The surface covered by this nanobody lay near the N terminus of a Thoeris anti-defense Tad2 family protein from Bacillus, where a loop runs into a helix and hydrophobic side chains sit among charged ones.

Target sequence: MERLLMEFNEALVLLKSGKKITRESKRKPPFIALDGSDIMEKCGHPISGYGTYTPWKPTQVDILASEWVEA

Starting nanobody: DVQLVESGGGLVQPGGSLRLSCAASGRTISNYPMGWFRQAPGKAREFVVAIFPGDITADAVSLEGRFTISRDNAKNTVYLQINSLRPEDTAVYYCASKAPRGTSIMDPGNPGLYWGQGTLVTVSS

Here is the predicted structure of the unmutated complex.
């Protein structure tokens, strides 16, 4: 079971290329993606049909994390 | 057991081009970030360029796009195309592969990467 875990600078390369990224512990929504020039966080509610899609506000923990994955 | 073997280095004239190869064994390179670094005599090792799964690439901004990474998955081999060679490109060039844990392929100084032995490129008239 090989899982590619990335530091944020690697995840950012993927994000800029149009991929969705998340932390391994957050593999389900929310995920981080570009929308035009904005970096957005998408949280889906599995039943309601209403997710959240808001500007991403990264924390120090996010920037220093080493378990980023492609969503 | 991951092994990386660089080849293709040599003496070239300024303005010339050179293609380096990195033959990998012990892993399938299409599944991992692969990268090139270089170290000039007396200098710190520096990041040159990387390729990620899905052929997404990132390069050092200071190198102004003269360095292009590619790979041939059938040969399990990564290439570095160096164009418009300058004397300051003289260095030992190292191929690297990301270890299973979180060390960045773009971070030059970490035991968390697998490294080749390097190949020397000398640019002189």

Residues are numbered sequentially along each chain, without an antibody numbering scheme. Every structure and outcome here came from computational prediction, not from experiment.

The first step changed serine 104 to leucine and isoleucine 105 to proline in CDR3. Ser104 had rested against the target's Glu7 and Glu10 and hydrogen-bonded to its Asn9, while Ile105's backbone had bonded to Glu10. The modelled interface deteriorated sharply, leaving no reliable placement. Leucine has no hydroxyl and proline no backbone NH, so either loss could have mattered.

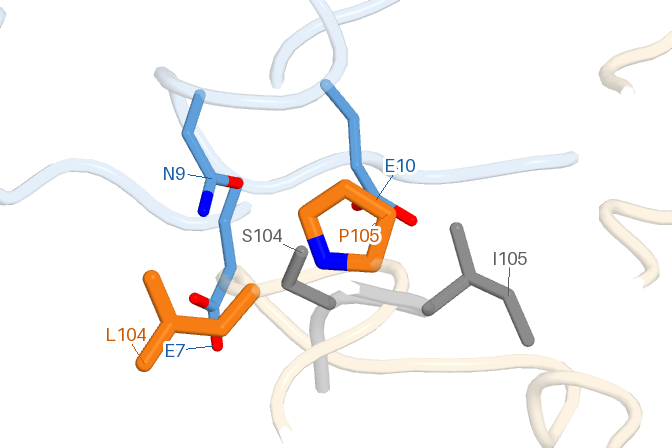
Serine 104 to leucine and isoleucine 105 to proline, overlaid on the earlier pose, with old side chains gray, new ones orange and target Glu7, Asn9 and Glu10 blue. These views use one predicted model apiece and draw its polar contacts as dashes; the description keeps to bonds found in a majority of the models.

Glycine 102 to proline altered a CDR3 residue that had grazed the target's Leu5, Glu7 and Ser66. This was predicted to impair binding severely, and no dependable pose emerged. The loop may have needed glycine's backbone freedom.

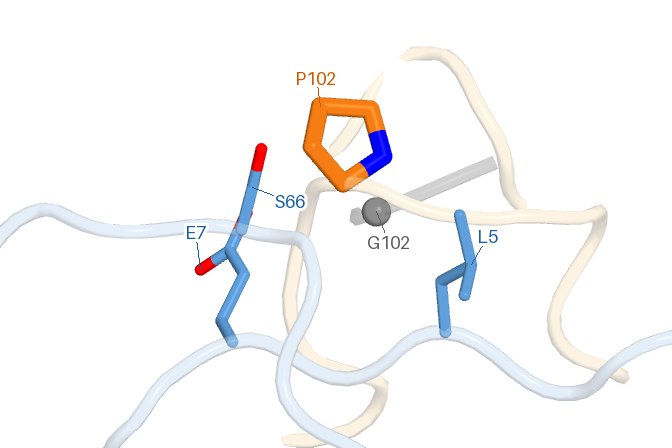
Glycine 102 to proline, overlaid near target Leu5, Glu7 and Ser66.

Next came tyrosine 32 to glutamate in CDR1, with lysine 98 to arginine in CDR3. Tyr32 had lacked steady contacts; Lys98 had touched the target's Leu4, hydrogen-bonded to Leu5's backbone and formed a salt bridge with Glu10. The pair was expected to reduce affinity greatly, and docking became uncertain. Arginine kept the charge, so the acid introduced near an acidic surface was the likelier suspect.

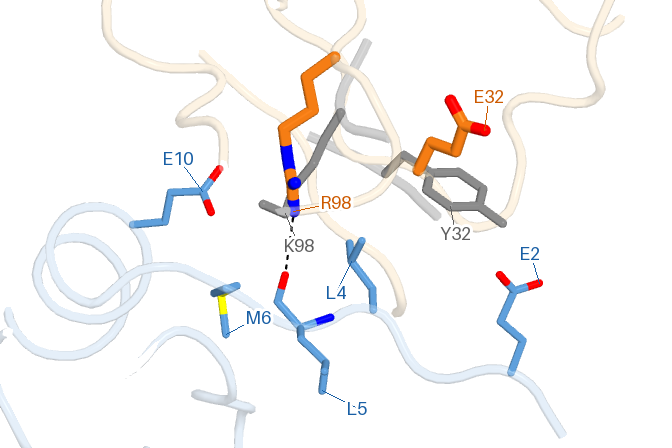
Tyrosine 32 to glutamate and lysine 98 to arginine, near target Glu2, Leu4, Leu5 and Glu10.

Isoleucine 105 to lysine was combined with methionine 106 to valine. Ile105 had supplied its backbone bond, and Met106 had lain across the target's Asn9, Glu10 and Val13. Predicted binding weakened drastically, without a settled pose. Valine may have been too short, though lysine could equally have been responsible.

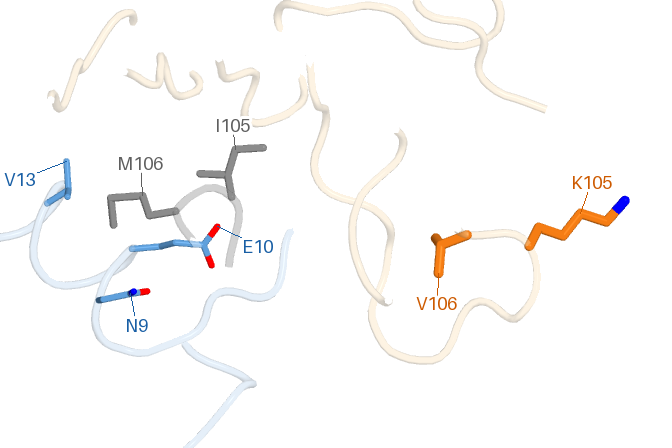
Isoleucine 105 to lysine and methionine 106 to valine, overlaid near target Asn9, Glu10 and Val13.

Tyrosine 32 to methionine, alone, revisited a residue with no persistent target contact. The modelled interface deteriorated badly and the binder's position became unclear. Contacts did not explain this; the ring perhaps supported the binder's own loops.

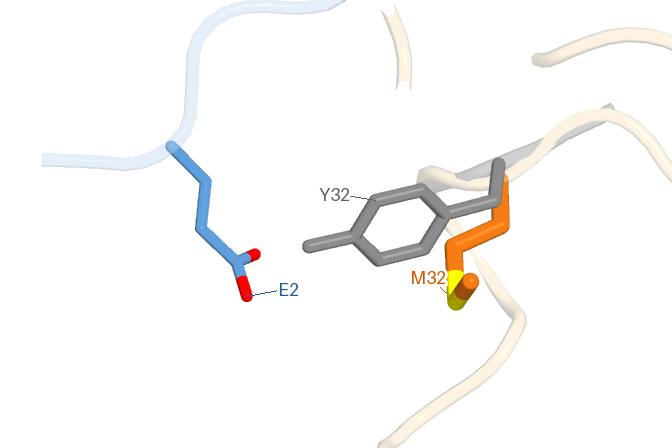
Tyrosine 32 to methionine, overlaid near target Glu2.

Isoleucine 105 to leucine rearranged the side chain of a residue that had held the target's Glu10 through its backbone. It was predicted to diminish binding, with no trustworthy pose. Leucine could make the same bond, so isoleucine's branching may have helped shape CDR3.

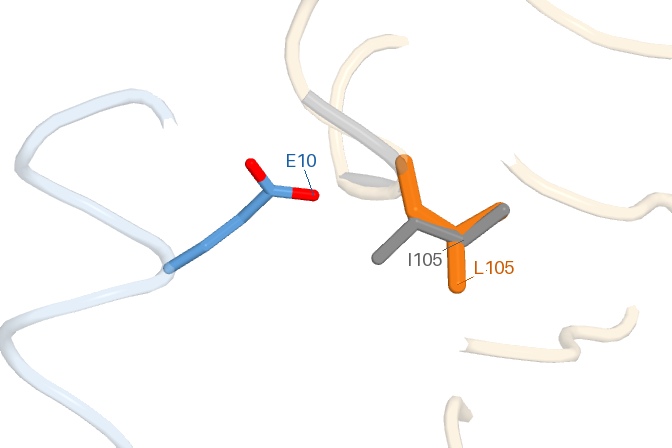
Isoleucine 105 to leucine, beside target Glu10.

The following step paired phenylalanine 52 to leucine in CDR2 with lysine 98 to aspartate. Phe52 had covered the target's Glu10, Val13 and Leu14, and Lys98 had been Glu10's salt-bridge partner. Expected affinity fell steeply, and no clear complex formed. Both the smaller hydrophobe and repulsion between aspartate and Glu10 were plausible causes.

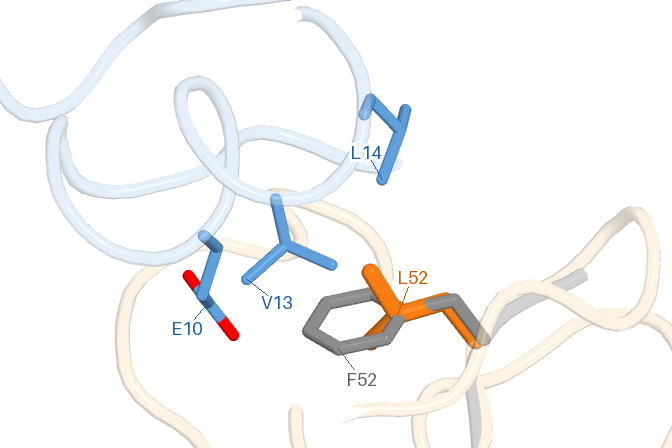
Phenylalanine 52 to leucine, overlaid near target Glu10, Val13 and Leu14.

Isoleucine 56 to phenylalanine in CDR2 accompanied isoleucine 105 to leucine. Ile56 had leaned on the target's Ser17 and Lys19, and Ile105 had bonded to Glu10. Together they were predicted to weaken binding greatly, with the pose unresolved. The drop exceeded that from Leu105 alone, suggesting that a bulky ring suited this polar edge poorly.

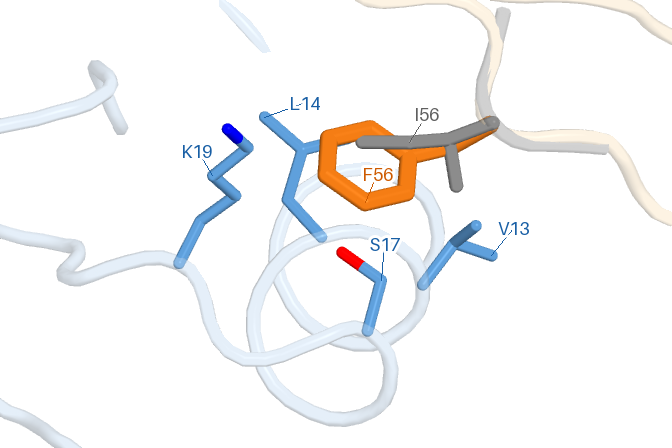
Isoleucine 56 to phenylalanine, overlaid near target Val13, Leu14, Ser17 and Lys19.

Phenylalanine 52 to isoleucine replaced only the ring lying over the target's Glu10, Val13 and Leu14. The modelled interface deteriorated heavily, yielding no credible pose. Like leucine, isoleucine probably could not cover the helix as a broad, flat ring did.

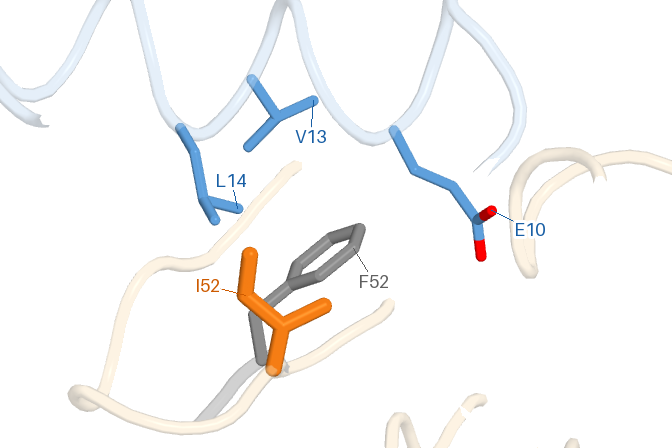
Phenylalanine 52 to isoleucine, overlaid near target Glu10, Val13 and Leu14.

Isoleucine 105 to threonine put a polar side chain on the backbone that had bonded to the target's Glu10. A large loss of affinity was expected, and placement was unreliable. Threonine shares isoleucine's branching, so hydrophobic bulk apparently mattered too, although target contacts did not show why.

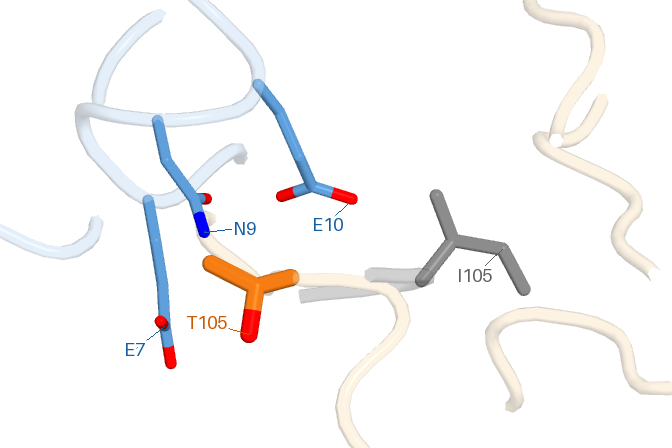
Isoleucine 105 to threonine, overlaid near target Glu7, Asn9 and Glu10.

Methionine 106 to phenylalanine exchanged the side chain spanning the target's Asn9, Glu10 and Val13. This was predicted to impair binding and left the pose in doubt. Flexible, unbranched methionine may have followed the helix better than either a ring or valine.

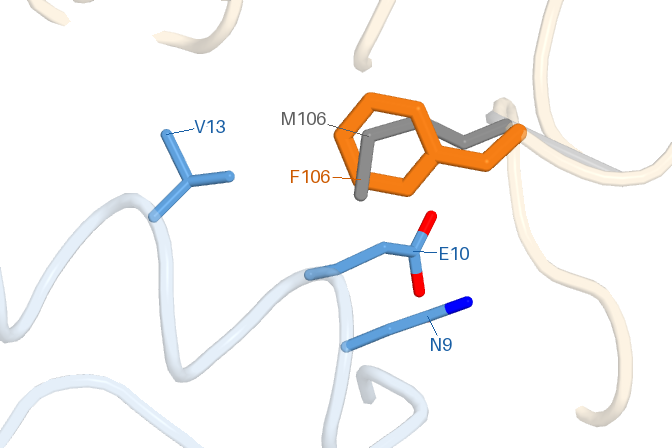
Methionine 106 to phenylalanine, beside target Asn9, Glu10 and Val13.

Proline 33 to tryptophan changed a CDR1 residue that had sat against the target's Leu4. Predicted binding diminished sharply, with no consistent docking. The indole was probably too large for the space.

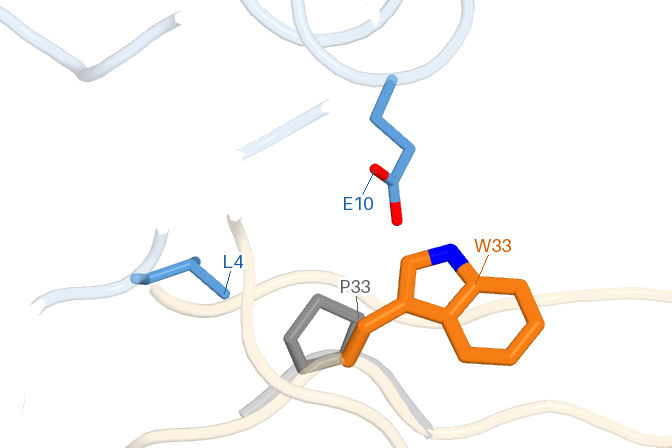
Proline 33 to tryptophan, overlaid near target Leu4 and Glu10.

Lysine 98 to arginine returned, now with serine 104 to asparagine. Lys98 had engaged the target's Leu4, Leu5 and Glu10, and Ser104 its Glu7, Asn9 and Glu10. The modelled interface improved, and this design became the running best. Arg98 kept the Leu5 hydrogen bond and Glu10 salt bridge but no longer packed against Leu4 or Glu10. Asn104 retained serine's contacts and added a hydrogen bond to Glu7. Elsewhere, the binder's Ile56 gained contact with Val13, and its Met106 lost Asn9. The amide may have enriched the polar network, but neither mutation was tested alone.

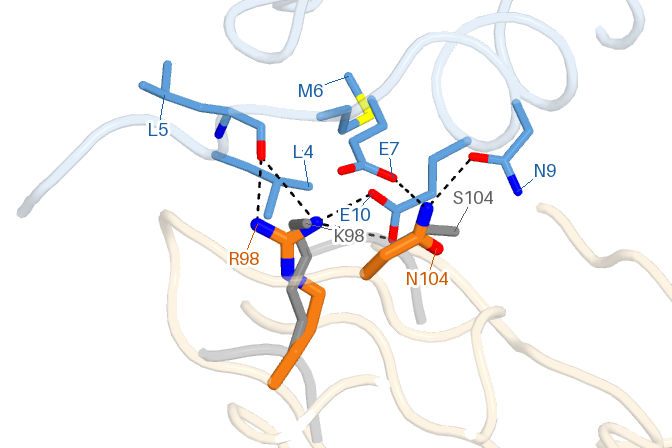
Lysine 98 to arginine and serine 104 to asparagine, near target Leu4, Leu5, Glu7, Asn9 and Glu10.

On that new background came proline 53 to phenylalanine in CDR2 and asparagine 104 to arginine. Pro53 had only brushed the target's Leu4, while Asn104 had hydrogen-bonded to Glu7 and Asn9. The combination was expected to reduce affinity severely and gave no dependable pose. Either larger residue could have crowded the interface, despite arginine's complementary charge.

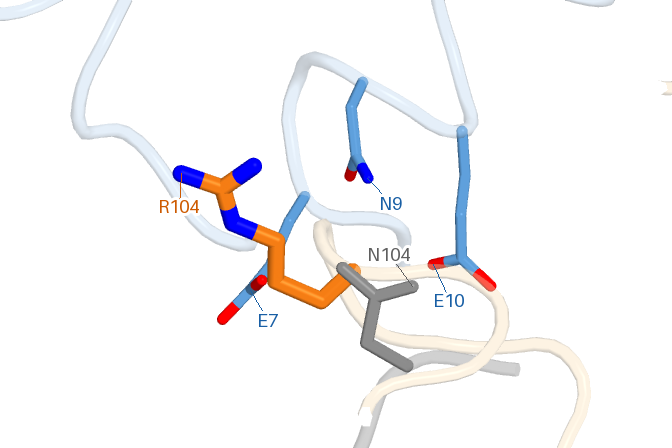
Asparagine 104 to arginine, overlaid near target Glu7, Asn9 and Glu10.

Proline 100 to phenylalanine in CDR3 was tried with asparagine 104 to histidine. Pro100 had touched the target's Glu2 and shared a backbone hydrogen bond with Leu5; Asn104 had held Glu7 and Asn9. The modelled interface deteriorated greatly, with no firm placement. Losing proline's rigidity or asparagine's bonding geometry might have accounted for it.

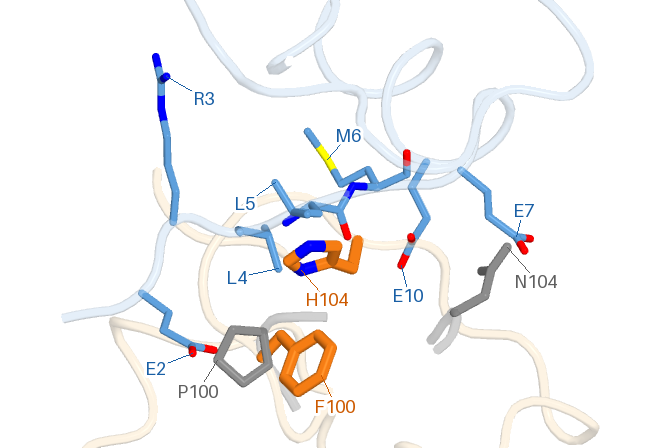
Proline 100 to phenylalanine and asparagine 104 to histidine, near target Glu2, Leu5, Glu7 and Glu10.

Another step joined threonine 57 to methionine in CDR2 with arginine 101 to phenylalanine in CDR3. Thr57 had skimmed the target's Val13, while Arg101 had rested on Leu5 and formed salt bridges with Glu2 and Glu24. Binding was predicted to weaken greatly. The nanobody adopted a different pose, with Met57 against the target's Tyr50 and Phe101 lacking a steady partner. Losing arginine's contacts may have released the original pose, though methionine could have contributed.

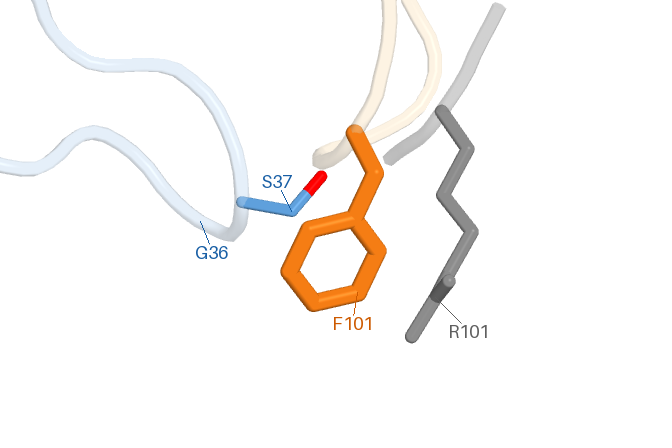
Arginine 101 to phenylalanine, with the old binder laid onto the new pose near target Gly36 and Ser37.

Isoleucine 56 to serine shrank a residue that in the running best touched the target's Val13, Leu14, Ser17 and Lys19. The mutation was predicted to strengthen binding and was carried forward. Ser56 gave up Val13, kept Leu14 and hydrogen-bonded to Ser17 and Lys19. The binder's Gly54 backbone also bonded to Lys19, its Phe52 reached Met6, and its Met106 regained Asn9. A small hydroxyl probably matched this polar edge better than isoleucine or phenylalanine, letting CDR2 settle.

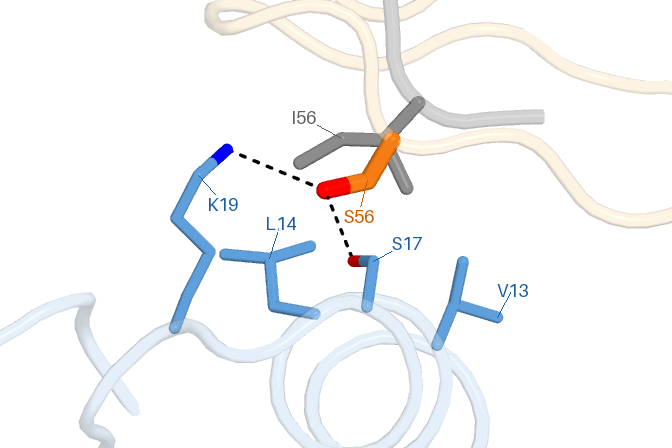
Isoleucine 56 to serine, beside target Val13, Leu14, Ser17 and Lys19.

Arginine 101 to alanine truncated a side chain whose steady contact was by then the target's Leu5. Expected affinity dropped steeply, and the pose lost definition. Arginine's long stem may have been needed against Leu5, and its charge may still have suited the nearby glutamates.

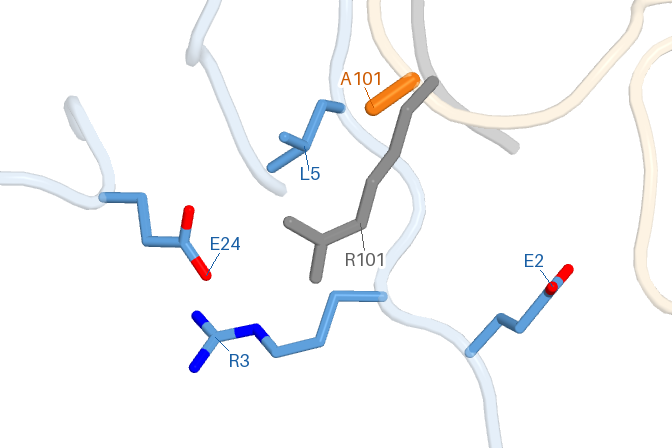
Arginine 101 to alanine, near target Glu2, Arg3, Leu5 and Glu24.

The best design overall carried lysine 98 to arginine, serine 104 to asparagine and isoleucine 56 to serine. Its modelled interface improved greatly over the start, although confidence in that interface was only moderate.

Final nanobody: DVQLVESGGGLVQPGGSLRLSCAASGRTISNYPMGWFRQAPGKAREFVVAIFPGDSTADAVSLEGRFTISRDNAKNTVYLQINSLRPEDTAVYYCASRAPRGTNIMDPGNPGLYWGQGTLVTVSS

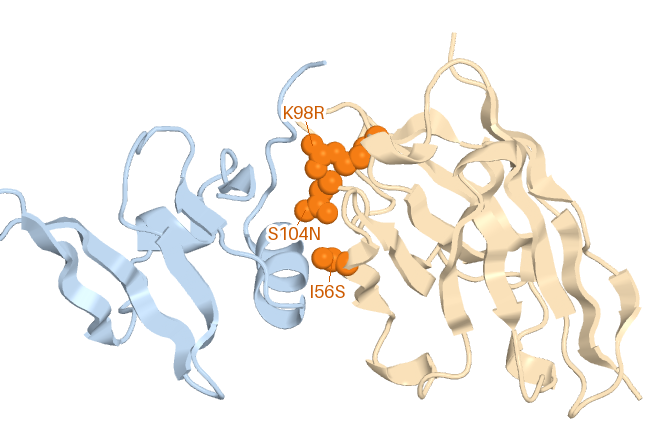
The final complex, with the target pale blue, the binder pale orange and mutated side chains as orange spheres.

The predictions favored a binder with a hydrophobic center and compact polar residues around it. Phe52 and flexible Met106 covered the target's helix around Val13, while small Pro33 met Leu4. The target's Glu10 took a positive partner at binder position 98 and a backbone bond from Ile105, and its Leu5 was held by Arg98, Pro100 and Arg101. Short hydrogen-bonding side chains were preferred at the edges: Ser56 for Ser17 and Lys19, and Asn104, tested alongside Arg98, for Glu7 and Asn9.

The predictions disfavored added aromatic bulk, a smaller aliphatic residue at 52, loss of Arg101 and, on evidence from paired mutations only, new acids at 32 or 98. They also favored keeping Tyr32, Gly102 and Ile105, which showed little or no side-chain contact with the target but probably shaped the binding loops.